The target was a DUF2147 domain-containing protein from Aurantimonadaceae, possibly a single domain of it: MALCLASAGGGALAAEPIVGNWKTENGTTVAFQDCGGAFCARIQTGEFKGREIGRMSGKGNAYTGTVTDPRSNKTYEGSATIAGNALELKGCVAKVFCRSQHWTR

The starting binder was a 125-residue nanobody: QVQLQESGGGLVQAGGSLRLSCAASGGTFSRYSMGWFRQAPGKEREFVAASISSDGSTYYADSVRGRFTISRDNAKNTVYLEMNSLKPEDTAVYYCAAFDSRRLFLRNNPFEIFWGQGTQVTVSS

Predicted starting complex, target first:
């Protein structure tokens, strides 16, 4: 019971692959959790602990939404794509100019 | 900070061809994704073509696919737009754009596009 609550976060019965803890490229832990019908990424460790940096909708391996730079607090169109234990977080301007991070678990 | 200078614009008849150039200075050119955008009078600036630095992929607006080709020469710090089968609807100011495609949320690397001054392309019937 406690393991299900701790590991699944919200929505345990329909938990999507995005839910859970992810390790960023620089070693920070970020958690995706159910947040009112979407999946919100919140920094768990380090300088920006507590900051929301993503809000995604979707299922399976593909999600769209927004990403927020915790330094500038500016928000961009974003997406997340999952391949096994890897997640690509992408933010874009002008639809074609994108930057990515790759997270693991 | 990267600086961009377009050239090669001008007047051309419908069905004709034109090659735009954009010379870049003040940065590590190979790190920038490069693109062309255009703006006709009274319209918003729209995407035309892009060359992505990380994998060399190219992208085109549907309205120019098959007629325009973007290419780049990293040795000359230059991106090109070869425009063929030009139509009056292609009349616009064409802007070169550069975007640093490195890691999301890099320190001291603003998430912004650098623009050139623009070059006028006019296609007469």
């Amino acid at each position: 019971m406690a393991l299900c609550l701790a590991s699944a976060g919200g929505g345990a019965l329909a938990a999507e692959p995005i839910v859970g803890n992810w390790k960023t490229e620089n070693g920070t832990t970020v958690a995706f959790q159910d947040c009112g019908g979407a999946f919100c990424a919140r920094i768990q460790t380090g300088e920006f602990k507590g900051r929301e940096i993503g809000r995604m909708s979707g299922k399976g391996n593909a999600y769209t939404g927004t990403v927020t730079d915790p330094r500038s607090n500016k928000t961009y169109e974003g997406s997340a794509t999952i391949a096994g234990n890897a997640l690509e977080l992408k933010g874009c301007v002008a639809k074609v100019f994108c930057r990515s991070q790759h997270w693991t678990r | 900070q990267v600086q961009l200078q377009e050239s090669g614009g001008g007047l051309v008849q419908a069905g004709g061809s034109l090659r735009l150039s954009c010379a870049a200075s003040g940065g590590t050119f190979s790190r920038y994704s490069m693109g062309w955008f255009r703006q006709a009078p009274g319209k918003e600036r729209e995407f035309v073509a892009a060359s992505i630095s990380s994998d060399g992929s190219t992208y085109y607006a549907d309205s120019v696919r098959g007629r325009f080709t973007i290419s780049r020469d990293n040795a000359k710090n230059t991106v090109y737009l070869e425009m063929n089968s030009l139509k009056p609807e292609d009349t616009a100011v064409y802007y070169c754009a550069a975007f640093d495609s490195r890691r999301l949320f890099l320190r001291n690397n603003p998430f912004e596009i650098f623009w050139g001054q623009g070059t006028q392309v006019t296609v007469s019937s």

Residues are numbered sequentially along each chain, not by an antibody scheme. Nothing was measured in the laboratory: the structures were predicted, and every outcome was a computed judgement of the interface.

The site consisted mostly of strands, including the target's V67 to D69, Y76 and much of L89 to Q101, with loop residues such as E25, P70 and R71. The nanobody's CDR3 made most of the contacts, many of them with target R99. CDR1 and the framework helped to cover target A94, V96 and F97.

## Variant 1: positions 101 and 104

The first variant combined S101->D and L104->F in CDR3. Binder S101 had only grazed target C98 and R99, whereas L104 lay against L89, R99 and S100 and hydrogen-bonded through its backbone to S100 and Q101. The pair was a poorer predicted binder than the starting design and was dropped. No reliable binding mode emerged. A rigid ring may have crowded the backbone pairing at 104, but the new charge could also have been responsible.

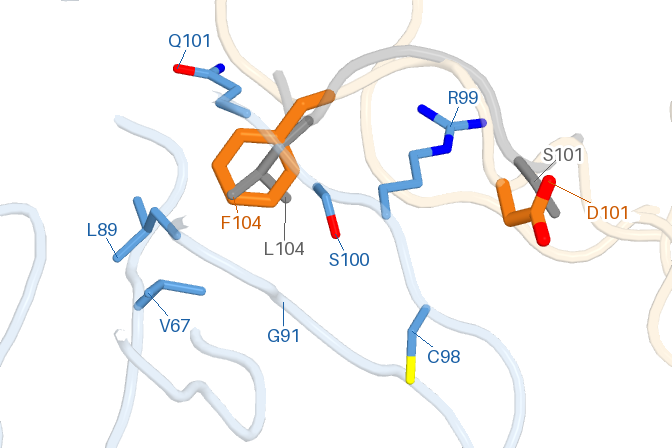
L104->F and S101->D near target L89, R99, S100 and Q101, with old side chains in gray, new ones in orange and target residues in blue. Throughout, dashed lines are the polar contacts of just the one model drawn; some don't hold up in repeat predictions, and the text doesn't count them.

## Variant 2: positions 33 and 104

L104->F was next paired with S33->T in CDR1, where the serine had rested against target F97. This variant came out far behind in the prediction and could not be placed with confidence. Phenylalanine at 104 was common to both losses, which cast suspicion on it, although it was never tested alone.

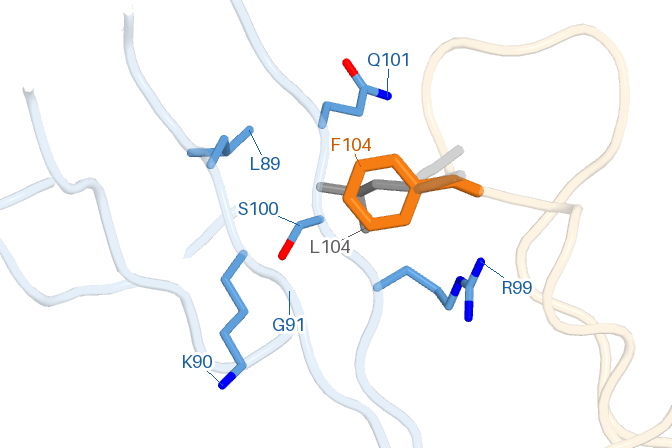
L104->F beside target L89, R99, S100 and Q101.

## Variant 3: positions 99 and 100

F99->L and D100->R altered neighbouring CDR3 residues. Binder F99 had packed against target V93, F97, C98 and R99, and the backbone of D100 had hydrogen-bonded to that arginine. Predicted affinity was much lower, and the pose was uncertain. The substitutions removed an aromatic ring and put a positive charge near target R99, and either could have been costly.

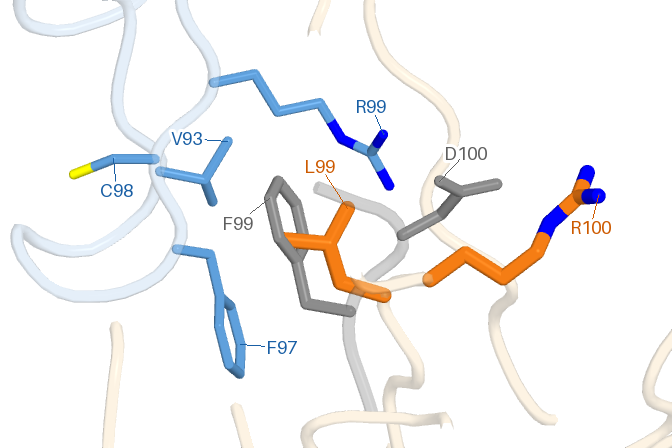
F99->L and D100->R with target V93, F97, C98 and R99.

## Variant 4: position 99

Here F99->L was made alone, shrinking the side chain that lay against target V93 and F97 to R99. The variant was inferior by the score, again without a dependable pose. Leucine is hydrophobic too, so this patch probably favoured the larger, flat face of phenylalanine. The milder loss suggested that D100->R had added to the damage in variant 3.

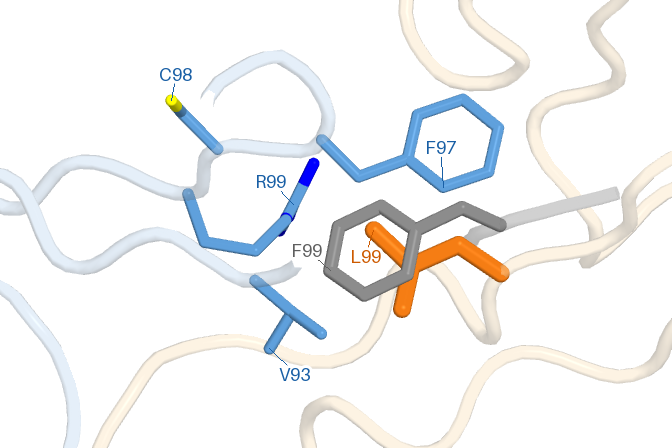
F99->L facing target V93, F97, C98 and R99.

## Variant 5: position 97

A97->R replaced a small residue at the base of CDR3 that had touched target F97. The result was expected to be a much weaker binder, and the prediction did not settle on a complex. Binder S33, F37, F99 and I113 also gathered around that target ring, probably leaving little room for a long, charged side chain.

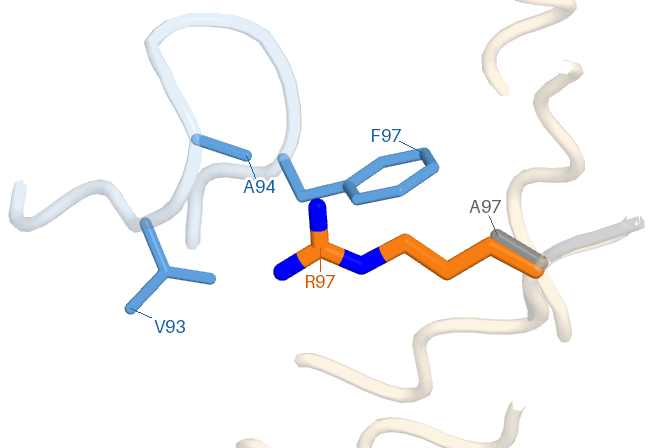
A97->R, laid onto the earlier design's pose, near target V93, A94 and F97.

## Variant 6: positions 107 and 111

R107->Y and F111->I were made together in CDR3. Binder R107 had packed against target R71 despite their like charges, and F111 had covered target Y76, G91, C92, V93 and R99. The variant came out behind in the prediction, with no trustworthy pose. Any relief from charge repulsion was apparently outweighed, perhaps because the β-branched isoleucine fitted poorly or the tyrosine did.

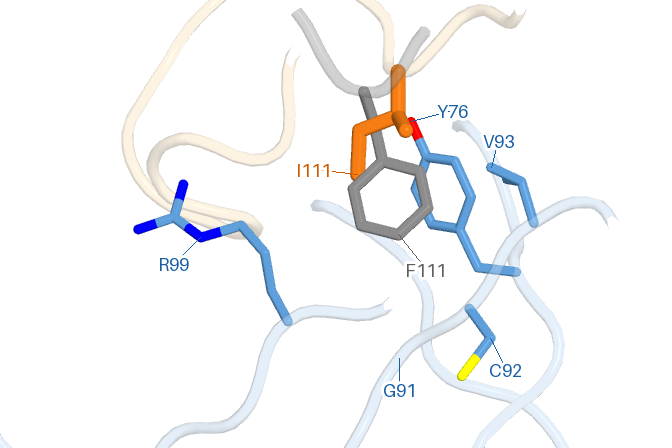
F111->I beside target Y76, G91, C92, V93 and R99.

## Variant 7: positions 109 and 111

This variant joined N109->S to F111->M. Binder N109 had hydrogen-bonded to target R99 through both backbone and side chain, and F111 had occupied the patch around target Y76 and V93. Predicted affinity was much higher, and this became the best design so far.

S109 preserved both hydrogen bonds. M111 retained target Y76, C92, V93 and R99 but not G91, while binder L104 gained contacts with K90 and G91. A smaller polar residue and a flexible, unbranched hydrophobic one may have let the loop settle more closely, although their contributions could not be separated.

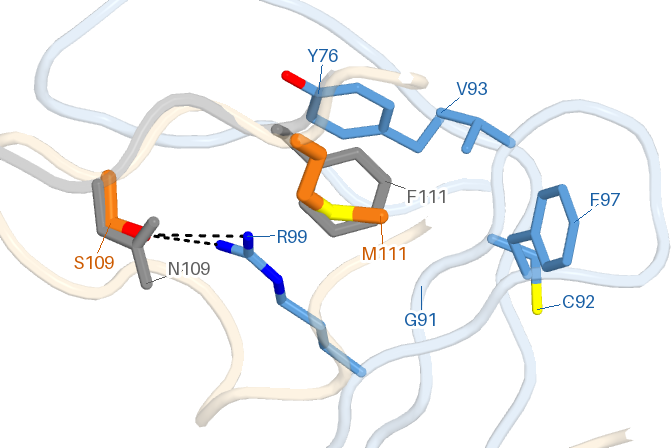
F111->M and N109->S with target Y76, C92, V93 and R99.

## Variant 8: positions 99 and 100

On this new background, F99->L was combined with D100->K. Binder F99 had been packing around target F97, and the backbone of D100 had bonded to target R99. The variant was a far poorer predicted binder and lacked a credible pose. It echoed variant 3, suggesting that a full positive charge at 100 was unhelpful, at least alongside leucine at 99.

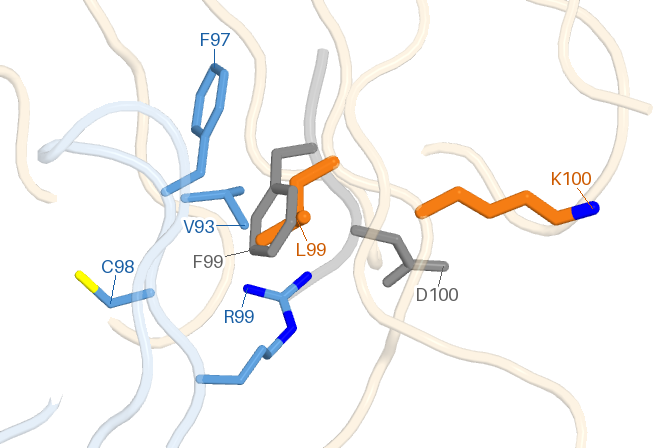
F99->L and D100->K near target V93, F97, C98 and R99.

## Variant 9: positions 105 and 107

F105->W and R107->S changed the part of CDR3 facing target R71. Binder F105 had lain against target I53 and V67 to P70, with a backbone hydrogen bond to R71, and R107 had packed on R71 itself. The pair was inferior by the score to the best design so far.

W105 reached target L89 but gave up P70 and the bond to R71, which S107 scarcely touched. Binder L104 also lost target K90, and S109 lost its side-chain bond to R99. The larger ring may have displaced the loop, or the arginine's packing may have been worth more than its repulsion cost.

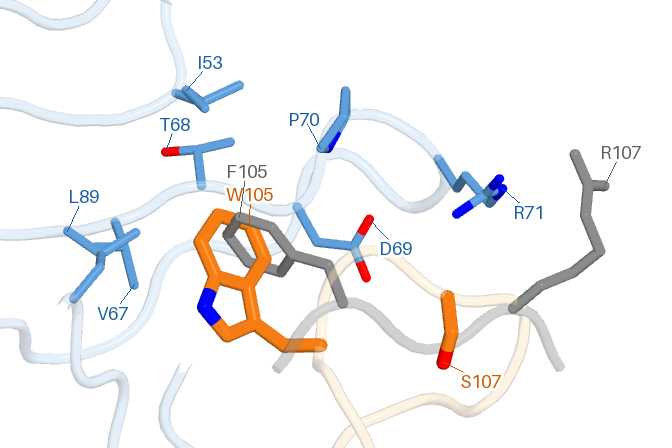
F105->W and R107->S with target I53, V67 to R71 and L89.

## Variant 10: positions 105 and 111

F105->D was paired with M111->L. The phenylalanine had covered target I53 and V67 to P70, and the methionine Y76, C92, V93 and R99. This design was expected to be a much weaker binder, and its placement was unresolved. Aspartate would plausibly suit a partly hydrophobic surface bearing target D69 badly, though the branched leucine may have contributed.

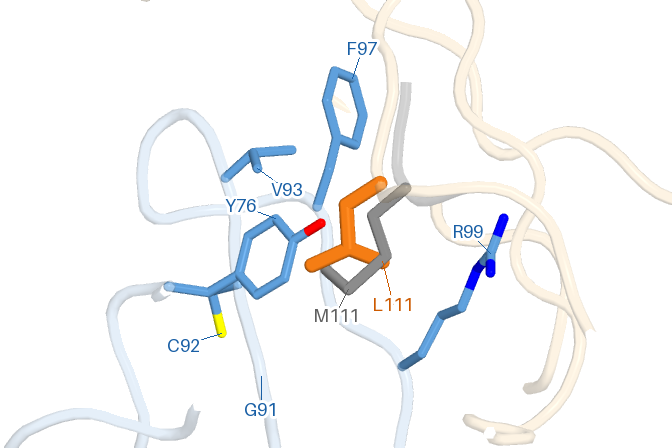
M111->L beside target Y76, C92, V93 and R99.

## Variant 11: positions 50 and 105

A50->G removed a CDR2 methyl group that had touched target V96, and F105->Q replaced the ring lying along target V67 to P70. Together they fell far behind in the prediction.

G50 made no lasting contact, and Q105 merely brushed target D69. Binder S109 lost both bonds to target R99, while L104 exchanged packing on K90 for Q101. Both substitutions removed hydrophobic contact, which was the likely cause.

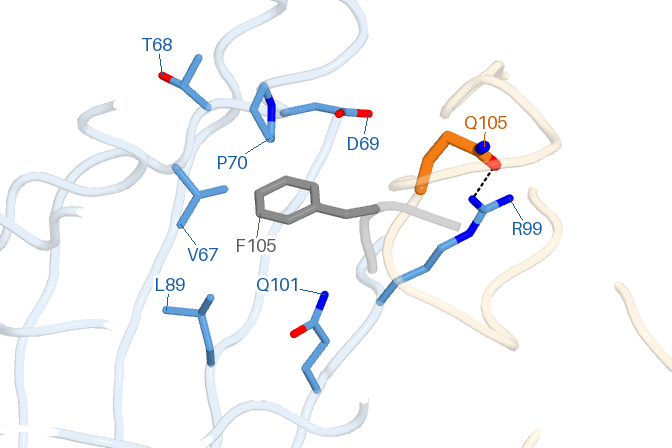
F105->Q near target V67, T68, D69 and P70.

## Variant 12: positions 33 and 109

S33->D and S109->D introduced acids where one serine had touched target F97 and the other had hydrogen-bonded to target R99. Predicted affinity was lower.

D109 kept the backbone bond and formed a salt bridge with R99, and D33 remained against F97, but binder F105 lost target I53. The salt bridge was not enough to improve the pair, possibly because a carboxylate is costly to bury against an aromatic ring.

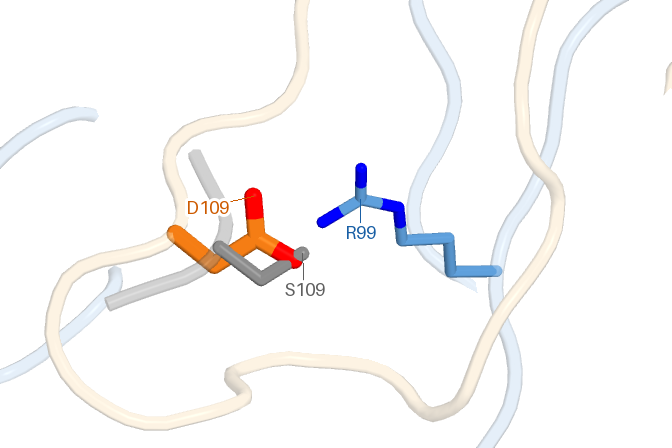
S109->D next to target R99.

## Variant 13: position 33

S33->E changed only the CDR1 serine beside target F97. The variant was a far poorer predicted binder.

E33 still touched F97, but the pose shifted. Binder A50, A97 and F99 lost target V96, F97 and C98, respectively. New contacts, from binder F105 to target Y76 and L89 and from the backbone of binder S101 to target R99, did not compensate. Together with variant 12, this suggested that negative charge was unwelcome at 33.

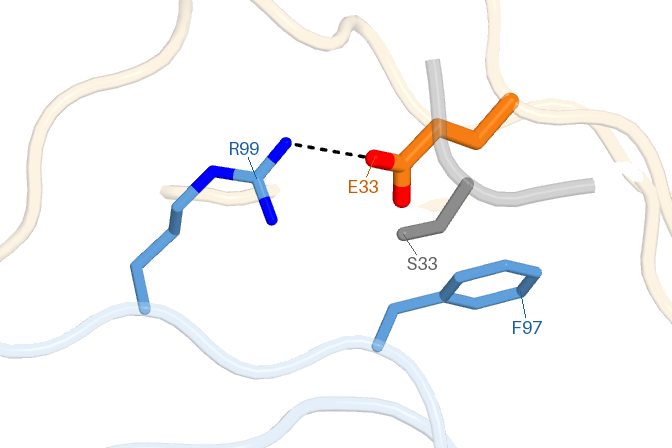
S33->E with target F97 and R99.

## Variant 14: position 100

D100->H replaced the aspartate whose backbone had bonded to target R99, this time leaving binder F99 intact. The variant came out ahead in the prediction and became the best design so far.

H100 kept the backbone bond, which needs no particular side chain. However, binder F105 lost target I53, S109 lost its side-chain bond to R99, and binder R102 moved close to the like-charged R99. These contacts did not explain the gain. Histidine, which is mostly neutral, may have suited the loop better than a charged residue.

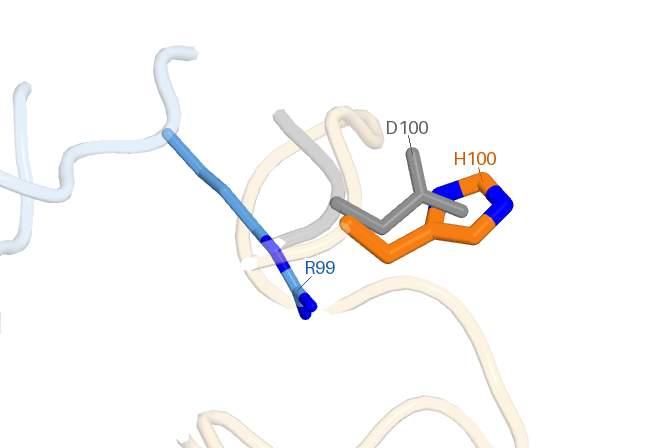
D100->H beside target R99.

## Variant 15: positions 97 and 109

A97->I and S109->I put isoleucines where the alanine had touched target F97 and the serine's backbone had bonded to target R99. The variant was far inferior by the score, with no convincing pose. As with A97->R, crowding at 97 was plausible, but a bulky nonpolar group at 109 could equally have disturbed the hydrogen bonding around R99.

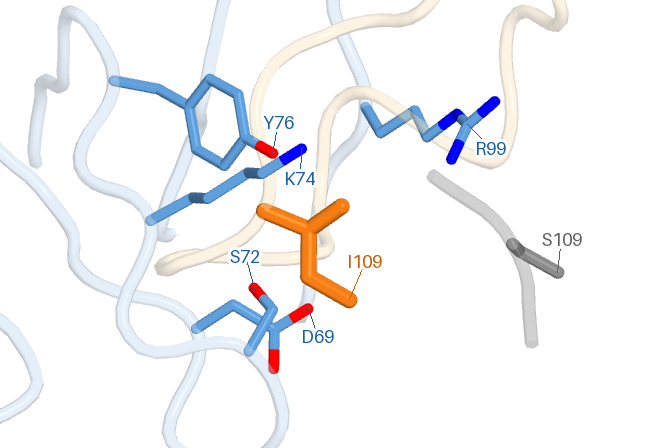
S109->I, laid onto the earlier design's pose, near target D69, S72, K74, Y76 and R99.

## Variant 16: positions 33 and 106

S33->K was combined with L106->D. Binder S33 had rested on target F97, whereas L106 in CDR3 had no steady contact with the target. The pair was expected to be a stronger binder, and both substitutions were kept.

K33 still packed on F97 and added a hydrogen bond to the backbone of target C98, while D106 lightly touched R99. Binder F105 regained I53, S109 recovered its side-chain bond, and the like-charge contact of R102 disappeared. Binder R103 stopped packing on target E25 but kept its salt bridge. Lysine can lay its hydrocarbon stem along a ring and donate a hydrogen bond beyond it, as the acids could not, although D106 may have shared the credit.

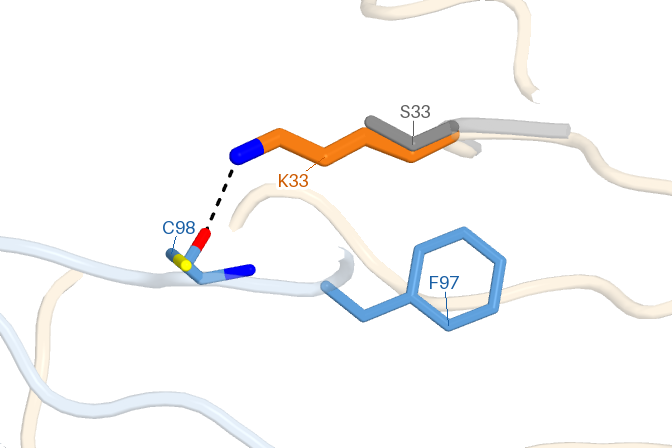
S33->K with target F97 and C98.

## The final design and the demands of the site

Variant 16 was the best design overall, carrying S33->K, D100->H, L106->D, N109->S and F111->M. It had a confidently modelled interface and was a far better predicted binder than the starting nanobody.

Its sequence was: QVQLQESGGGLVQAGGSLRLSCAASGGTFSRYKMGWFRQAPGKEREFVAASISSDGSTYYADSVRGRFTISRDNAKNTVYLEMNSLKPEDTAVYYCAAFHSRRLFDRNSPMEIFWGQGTQVTVSS

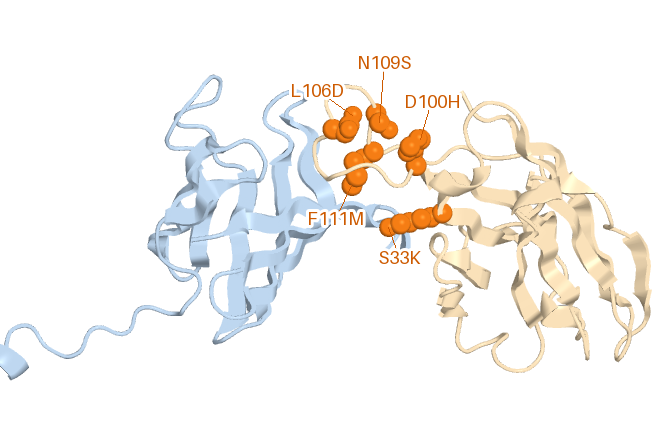
The final complex, with the target in pale blue, the binder in pale orange and the side chains that differ from the start as orange spheres.

The predictions favoured close hydrophobic packing around target V93 and F97, with an aromatic ring at binder position 99 and a small residue at 97, supported by F37, F47 and I113. At 33 they favoured a long hydrogen-bond donor able to reach the backbone of target C98. Elsewhere, the preferred design kept binder L104 paired with the target strand at S100, F105 over target I53 and V67 to P70, and a flexible methionine at 111 against target Y76 and V93.

Target R99 was the polar centre of the site, held by the backbone at binder positions 100, 109 and 110. Histidine was favoured at 100, and a small polar residue at 109. At the edges, binder R103 paired with target E25 and R107 packed on target R71.

The clearest things to avoid, each tested alone, were glutamate at 33, arginine at 97 and leucine at 99. Phenylalanine at 104, polar or larger residues at 105, arginine or lysine at 100, and branched aliphatic residues at 109 or 111 also accompanied lower predicted affinity, but only in pairs, so those cautions were less certain.